# Editing a minibinder against CD94

The target was natural killer cells antigen CD94.

Target sequence: MAVFSKQRIQPTSSPGTTEPQEGSACCSCQEKWIGYRCSCYFISNEMKTWAESRDFCASQNSSLLQLQNKDELSFTNNIKFFYWIGLSYNEEHGAWLWEDGSALSPDLFSFSQTVNTRNCIIYSTSTRTSVLREACEKENRYICKKQLI

Starting binder: MSPEERERRVAAFMPYLRREAAEDGEIVGQLSDDRVLHRLSRAPDELSEDEIEPILPRVLEVLAAQ

In silico complex, binder last:
């Protein structure tokens, strides 16, 4: 809370705007990023492989989206297709890991134990929260997330 | 979109959907709705959501009839 300054009566972030501080007391997002609860999100229109998407997000001092809960992106209606997120299968650990190395919570998603080559995850909130396993080498849109301190 | 244009687009996408499914070792008639939507969004024509939504129900119907 100390790094999240809410000096306004109405704490909000404006989805889909290039104006970084529309009514938000705590968030300032760069152009084309969407601010919410002191995080900034980039929802791409371009397609990249999972690794290229990871590298792009890193170049923006951000990372591929790590979901804190199923409802994290319900504030926006910009998520219409499936997008790369920061979840992939780590063969050395035998586990689905986020980019920071933390394990996928069983309460968030569960996946089949079927062995295959689809070791990366695409995500959508179109009608309901959905995830699909996908080959990491395929090109997809992606979501970066940057948490502001 | 007219019904005639929808049927033409649906017919044009069937070979693409079958080829992509075969390349991934999938049975095209068993693809989930989400997987079909994802495939259409990646088609070479780079269709927008507004272009996909009118045809998606018919695509799913045609695939199920196989």
């Amino acid at each position: 809370m100390a790094v999240f300054s809410k000096q306004r009566i109405q704490p909000t972030s404006s989805p889909g705007t290039t104006e970084p501080q529309e009514g938000s007391a705590c968030c300032s997002c760069q152009e084309k990023w969407i601010g919410y609860r002191c995080s900034c999100y980039f929802i791409s229109n371009e397609m990249k492989t999972w690794a290229e998407s990871r590298d792009f997000c890193a170049s923006q001092n951000s990372s591929l989206l790590q979901l804190q809960n199923k409802d994290e992106l319900s504030f926006t209606n910009n998520i219409k297709f499936f997008y790369w997120i920061g979840l992939s299968y780590n063969e050395e650990h035998g586990a689905w890991l986020w980019e920071d190395g933390s394990a996928l919570s069983p309460d968030l998603f569960s996946f089949s134990q079927t062995v295959n080559t689809r070791n990366c995850i695409i995500y959508s909130t179109s009608t309901r929260t959905s995830v699909l396993r996908e080959a990491c080498e395929k090109e997809n849109r992606y979501i970066c997330k940057k948490q502001l301190i | 979109m007219s019904p005639e244009e929808r049927e033409r687009r649906v017919a044009a996408f069937m070979p693409y959907l079958r080829r992509e499914a075969a390349e991934d070792g999938e049975i095209v008639g068993q693809l989930s709705d989400d997987r079909v939507l994802h495939r259409l969004s990646r088609a070479p024509d780079e269709l927008s959501e507004d272009e996909i939504e009118p045809i998606l129900p018919r695509v799913l119907e045609v695939l199920a009839a196989q």

All structures and outcomes described here were computed predictions, and none was verified by measurement.

## 1. D to Y at position 34, E to G at position 49

Binder D34, in helix 2, lay against target F82 and L132 and hydrogen-bonded to S130. Binder E49, in helix 3, touched target F81 and formed a salt bridge with K80. With both edits, the binder likely ranked far below the starting design, which remained the current lead.

The mutant could not be placed reliably on the target. Losing the polar contacts, or loosening helix 3 with glycine, may have been responsible.

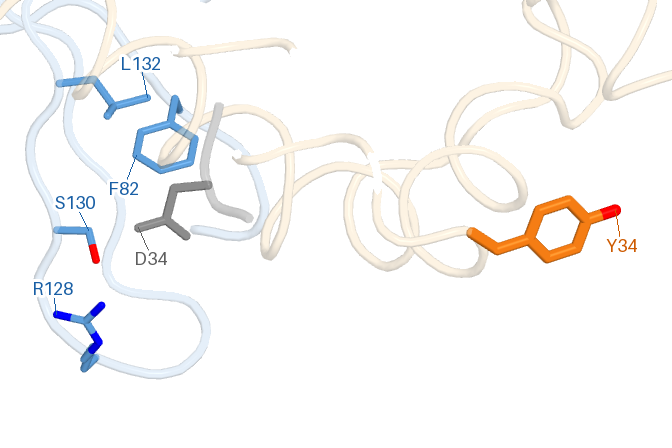
D to Y at position 34 is overlaid on the earlier pose, with the old side chain gray, the new one orange, and target F82, R128, S130 and L132 blue. Each close-up shows one of several predicted models, with close polar atoms joined by dashes; the discussion ignores those that don't recur across predictions.

## 2. R to A at position 35, I to M at position 52

Binder R35, in helix 2, formed a salt bridge with target E134, bonded to the R133 backbone and leaned on L132, despite the nearby positive R118. Binder I52, in helix 3, touched target F81. These edits were expected to lower affinity and were dropped.

Binder A35 only grazed target L132, M52 had no stable partner, and binder H38 lost its hydrogen bond to target N140. Alanine's lack of reach and charge was a plausible cause, though methionine may have contributed.

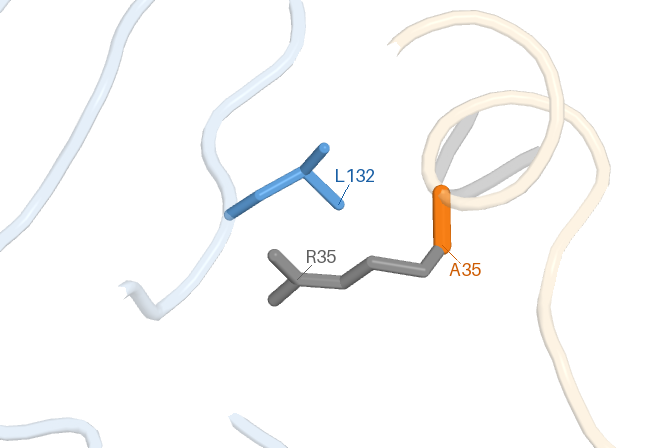
R to A at position 35 is shown beside target L132, with the old binder overlaid on the new pose.

## 3. D to W at position 24, D to Y at position 34

Binder D24, in helix 1, formed salt bridges with target R118 and K138, while binder D34 met target F82, S130 and L132. The model said these edits greatly weakened the interface, and neither was kept.

No dependable binding pose emerged. Trading small acids for bulky aromatics probably cost charge pairing and fit, but the edits could not be judged separately.

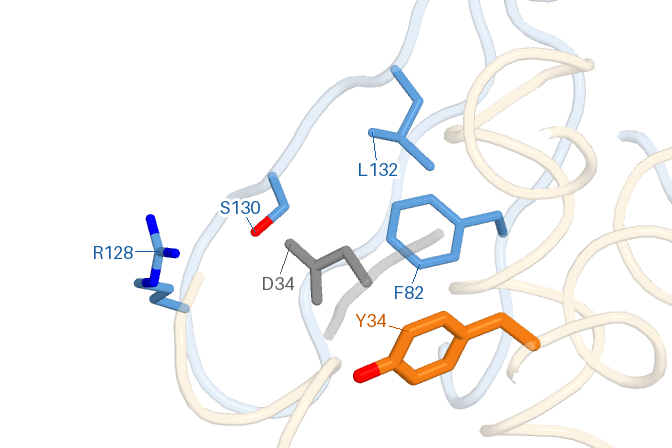
D to Y at position 34 is overlaid on the earlier pose near target F82, R128, S130 and L132.

## 4. E to D at position 26

Binder E26 reached from a loop to form a salt bridge with target R118. What was modeled here was aspartate in its place, and it appeared to impair binding severely, so E26 stayed.

The mutant's placement was uncertain. Aspartate keeps the charge but is one carbon shorter, which suggested that the salt bridge needed glutamate's reach.

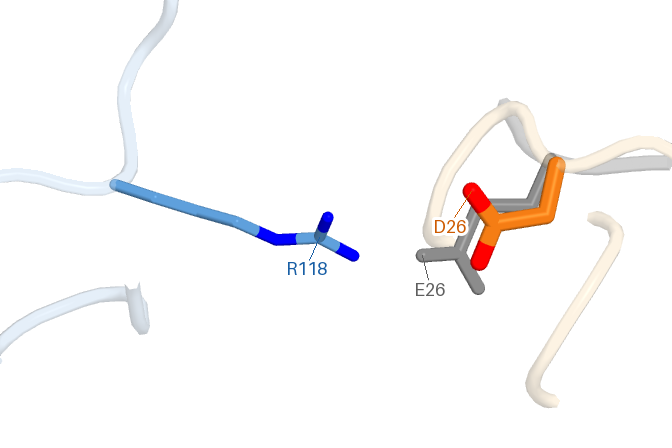
E to D at position 26 is overlaid on the earlier pose beside target R118.

## 5. S to P at position 41, E to Y at position 49

Binder S41, in helix 2, rested on target F81, and binder E49 met target K80 and F81. Compared with the current lead, this mutant showed a large predicted loss of affinity and was discarded.

There was no trustworthy pose to inspect. Proline lacks the backbone NH that a helix uses and may have distorted helix 2, although the tyrosine could also have fitted badly.

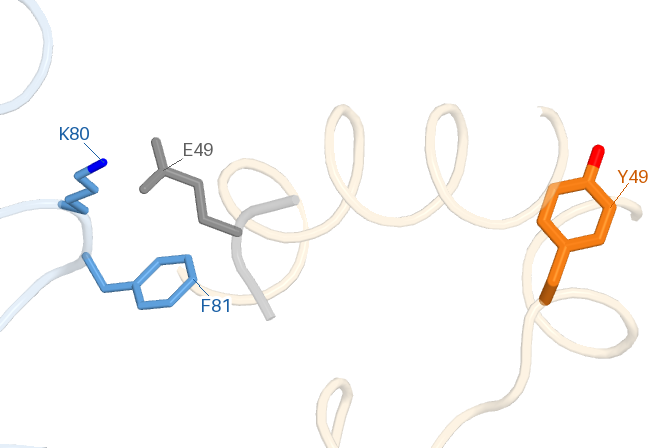
E to Y at position 49 is overlaid on the earlier pose near target K80 and F81.

## 6. D to P at position 45, E to Q at position 49

Binder D45 sat in a loop without a lasting target contact, and E49 paired with target K80 beside F81. With these edits, the binder likely ranked above the current lead, and it took over.

Binder Q49 lay against target I79, K80 and F81, and binder E46 gained a salt bridge with target R141. Binder P45 found no steady partner but may have stiffened the loop in a useful shape. Neither edit could be credited alone.

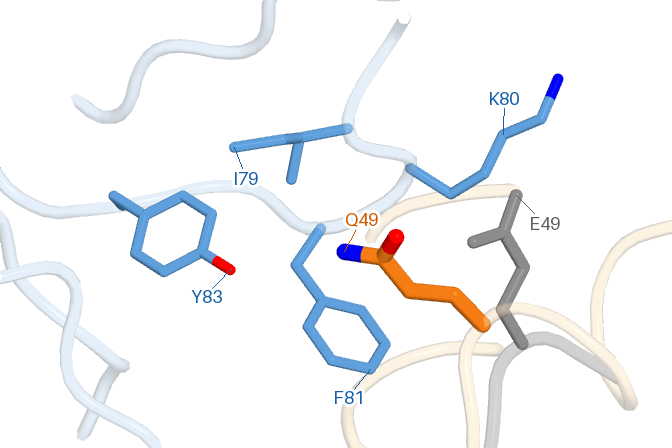
E to Q at position 49 is shown with target I79, K80, F81 and Y83.

## 7. R to Y at position 39

Binder R39, in helix 2, held its positive charge near target R118 and K138. Tyrosine here was expected to raise affinity and was carried forward.

Binder Y39 only brushed target R118. Binder H38 traded contact with target L132 for a hydrogen bond to E134, and binder Q49 bonded to the target K80 backbone. Relief of charge repulsion was probably part of the gain.

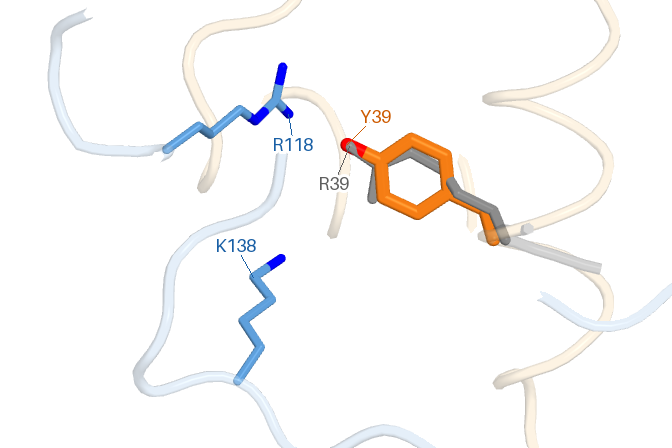
R to Y at position 39 is shown with target R118 and K138.

## 8. P to L at position 44, E to D at position 53

Binder loop residue P44 had no persistent target contact, and E53, in helix 3, grazed target K80. The model said the pair strengthened the interface, making this mutant the current lead.

The binder shifted. Its D53 hydrogen-bonded to target T127, its L44 brushed target K80, its P45 backbone bonded to that same lysine, and its D34 gained a salt bridge with target R128. Binder H38 returned to target L132 but gave up bonds to E134 and N140, and the binder's S41 backbone released target R141. The benefit may have come from this reseating as a whole.

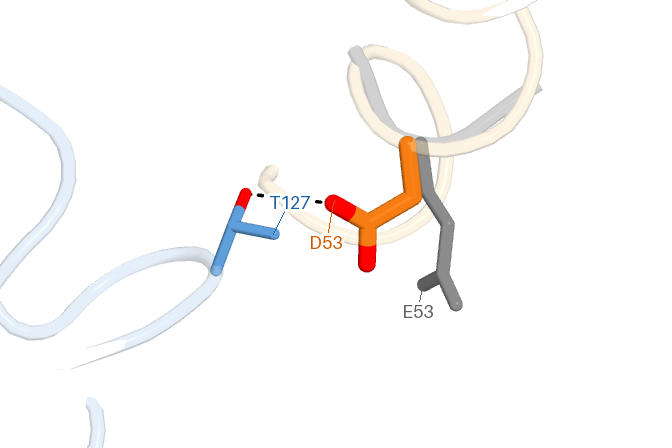
E to D at position 53 is shown beside target T127, with the old binder overlaid on the new pose.

## 9. R to K at position 35

Binder R35 still engaged target L132, E134 and the R133 backbone. Against the current lead, the lysine mutant showed a large computed loss of affinity and was rejected.

Binder K35 still touched target L132 and sat near R118, but made neither the salt bridge nor the backbone bond. The pose moved, separating binder D34 from target R128. Positive charge alone seemed insufficient, probably because arginine's branched tip can bond in several directions at once.

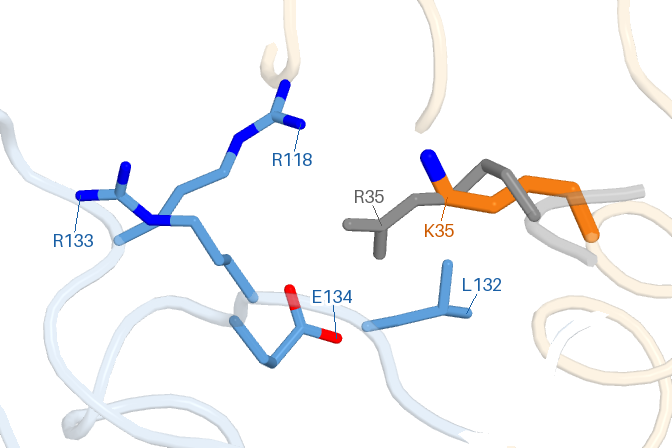
R to K at position 35 is shown with target R118, L132, R133 and E134.

## 10. H to L at position 38

Binder H38, in helix 2, nestled against target F82, I122 and L132. Leucine was modeled here, and it appeared to impair binding badly, so histidine stayed.

Binder L38 touched the same residues, so its own contacts did not explain the result. Nearby, binder R35 left target L132, and binder R42 swapped the target E139 backbone for a salt bridge with E134. The flat ring may have helped position its neighbors.

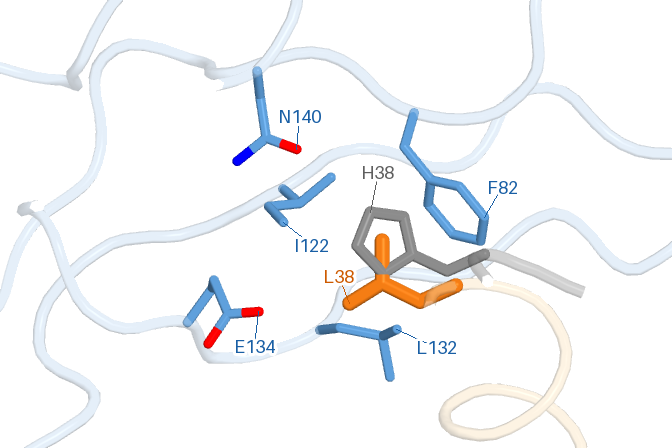
H to L at position 38 is shown with target F82, I122, L132, E134 and N140.

## 11. L to F at position 37

Binder L37, in helix 2, sat against target F82. With phenylalanine, the binder likely ranked below the current lead, and the edit was dropped.

Binder F37 kept target F82 and also reached K80 and S126. The added contact did not help, perhaps because the larger ring suited these polar neighbors poorly.

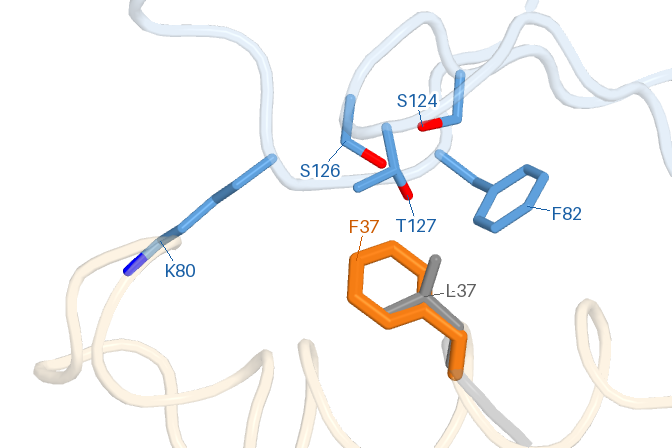
L to F at position 37 is shown with target K80, F82, S124, S126 and T127.

## 12. D to W at position 24, L to W at position 44

Binder D24 paired with target K138, and binder L44 lightly touched target K80. The tryptophans were expected to lower affinity sharply and were not kept.

Binder W24 lay on target T117, R118 and A135, while binder W44 found no stable partner. Binder E20 took over target K138, but binder P45 and L47 lost their backbone bonds to target K80. That loosened loop may have mattered as much as the missing acid.

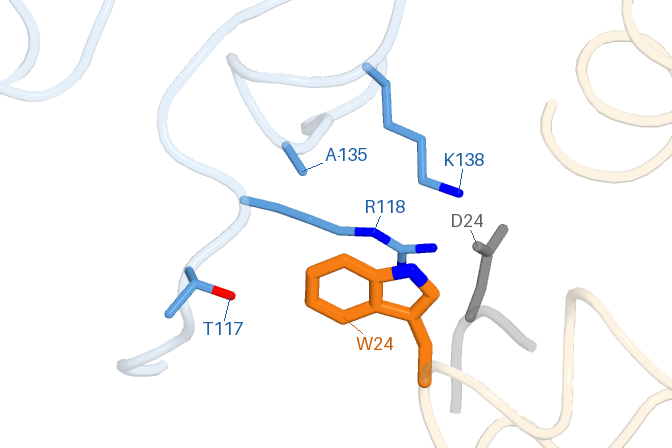
D to W at position 24 is shown with target T117, R118, A135 and K138.

## 13. R to D at position 35, L to E at position 44

Binder R35 held target L132, R133 and E134, while binder L44 skimmed target K80. The model said these acids greatly weakened the interface, so the current lead stood.

Binder D35 paired with target R118 instead, and binder E44 made no lasting contact. The pose shifted, breaking the salt bridges from binder D24 and D34 to target K138 and R128. The charge reversal plausibly drew helix 2 out of place, though it was not tested alone.

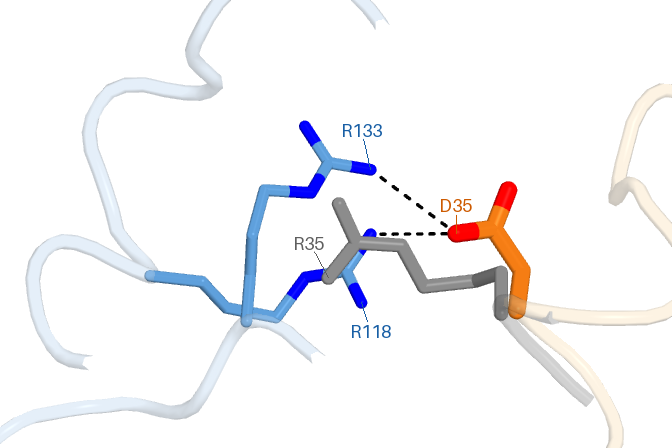
R to D at position 35 is shown near target R118 and R133, with the old binder overlaid on the new pose.

## 14. D to T at position 34, R to F at position 42

Binder D34 engaged target R128, S130 and L132. Binder R42, also in helix 2, hydrogen-bonded to target N140 and the E139 backbone. When modeled together, the edits appeared to impair binding severely and were discarded.

In a shifted pose, binder T34 bonded to target E134, and binder F42 lay on target F82 and T127. Binder L37 and S41 came off target F82 and F81. The original polar pair had probably kept the helix aligned.

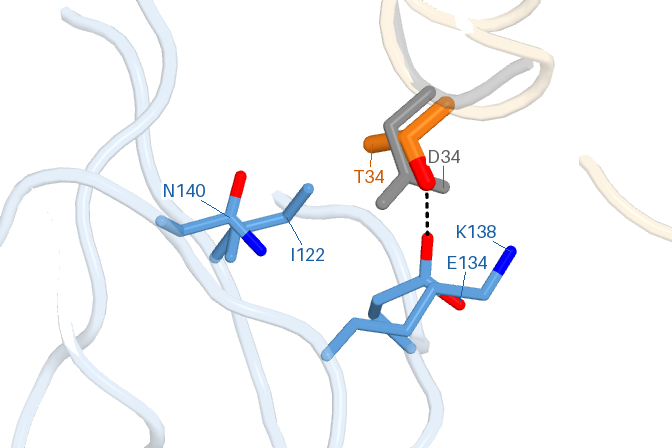
D to T at position 34 is shown near target I122, E134, K138 and N140, with the old binder overlaid on the new pose.

## 15. Y to S at position 39

Binder Y39 made only glancing contact with target R118. Relative to the current lead, the serine mutant showed a predicted loss of affinity, so tyrosine stayed.

Binder S39 had no steady partner, and the pose moved, separating binder D34 from target R128. Serine is also uncharged, so tyrosine's bulk apparently offered something beyond avoiding repulsion.

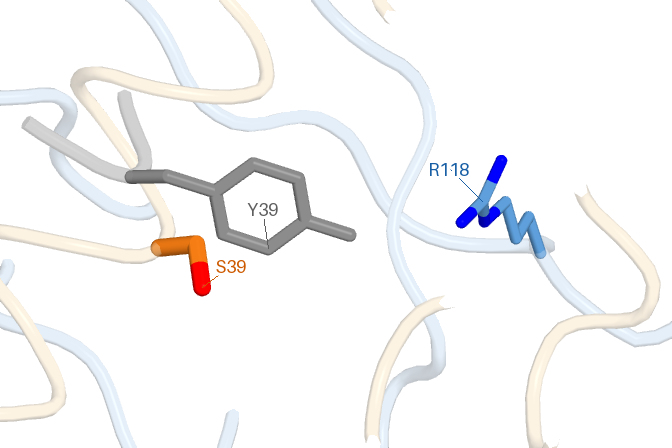
Y to S at position 39 is shown with target R118.

## 16. S to L at position 32

Binder S32, in the loop before helix 2, just reached target L132. With leucine, the binder likely ranked far below the current lead and was set aside.

Binder L32 made no stable contact, H38 left target L132, and binder P45 lost its hold on target K80 and F81. Serine often caps the start of a helix, so the damage may have begun within the binder.

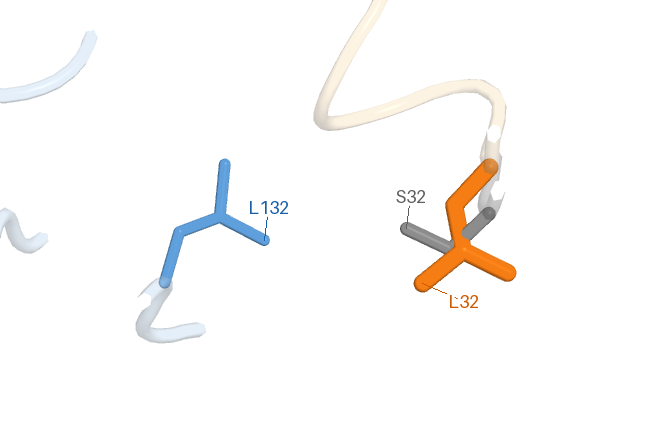
S to L at position 32 is shown with target L132.

## 17. Q to E at position 49, P to Q at position 57

Binder Q49 now touched target S126 and hydrogen-bonded to T127, while binder P57, further along helix 3, had no regular contact. These edits were expected to lower affinity and were not adopted.

Binder E49 turned to target N78 and K80, and binder P45 lost its backbone bond to that lysine. The acid may have competed for it, though an effect from position 57 could not be excluded.

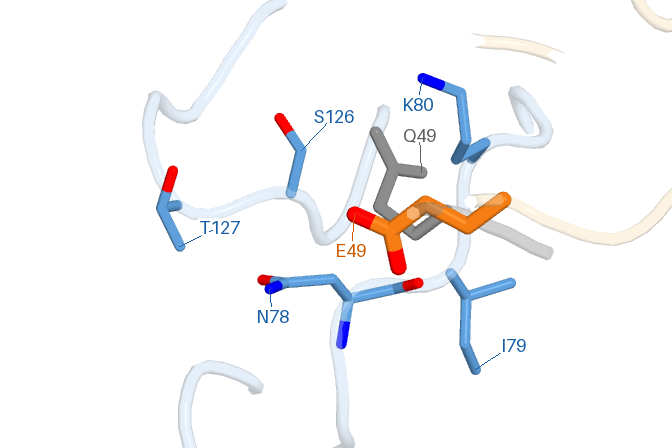
Q to E at position 49 is shown with target N78, I79, K80, S126 and T127.

## What the predictions favored

The best design was mutant 8, predicted to bind far better than the start and with a confidently modeled interface. It carried the new residues Y39, L44, P45, Q49 and D53.

Final binder: MSPEERERRVAAFMPYLRREAAEDGEIVGQLSDDRVLHYLSRALPELSQDEIDPILPRVLEVLAAQ

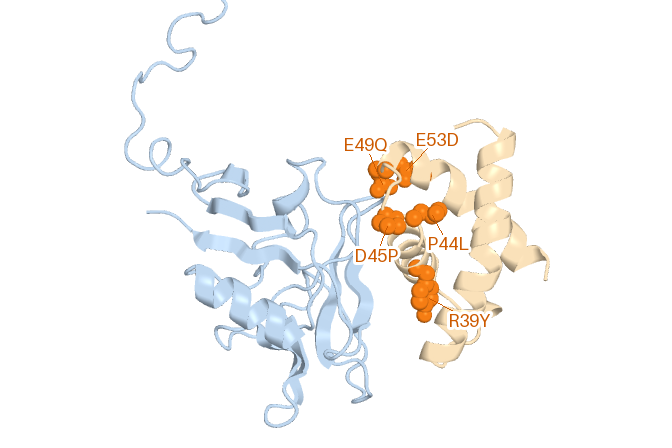
The final complex is shown with the target pale blue, the binder pale orange, and side chains that differ from the start as orange spheres.

Binder helix 2 carried the center of the interface. The predictions favored leucine at 37 and histidine at 38 on the hydrophobic patch of target F82, I122 and L132, with binder S41 against target F81. Around these they favored aspartate at 34 for target R128 and S130, arginine at 35 for target R133 and E134, and arginine at 42 for target E139 and N140. Positions 34, 41 and 42 were only edited in combinations, so their preferences were less certain.

Near the positive target residues R118 and K138, the predictions favored an acid at 24, the longer glutamate at 26 and a large neutral side chain at 39. At the other edge, they favored a loop offering the backbone of binder P45 and L47 to target K80, with binder Q49 and D53 bonding to target T127, again on evidence from paired edits.

They disfavored positive charge at 39, replacing arginine at 35, and extra hydrophobic bulk at 32 and 37, and possibly at 24 and 34. Even swaps that kept the charge, at 26 and 35, carried large predicted costs, so this target appeared to want the proper reach and shape as well as charge.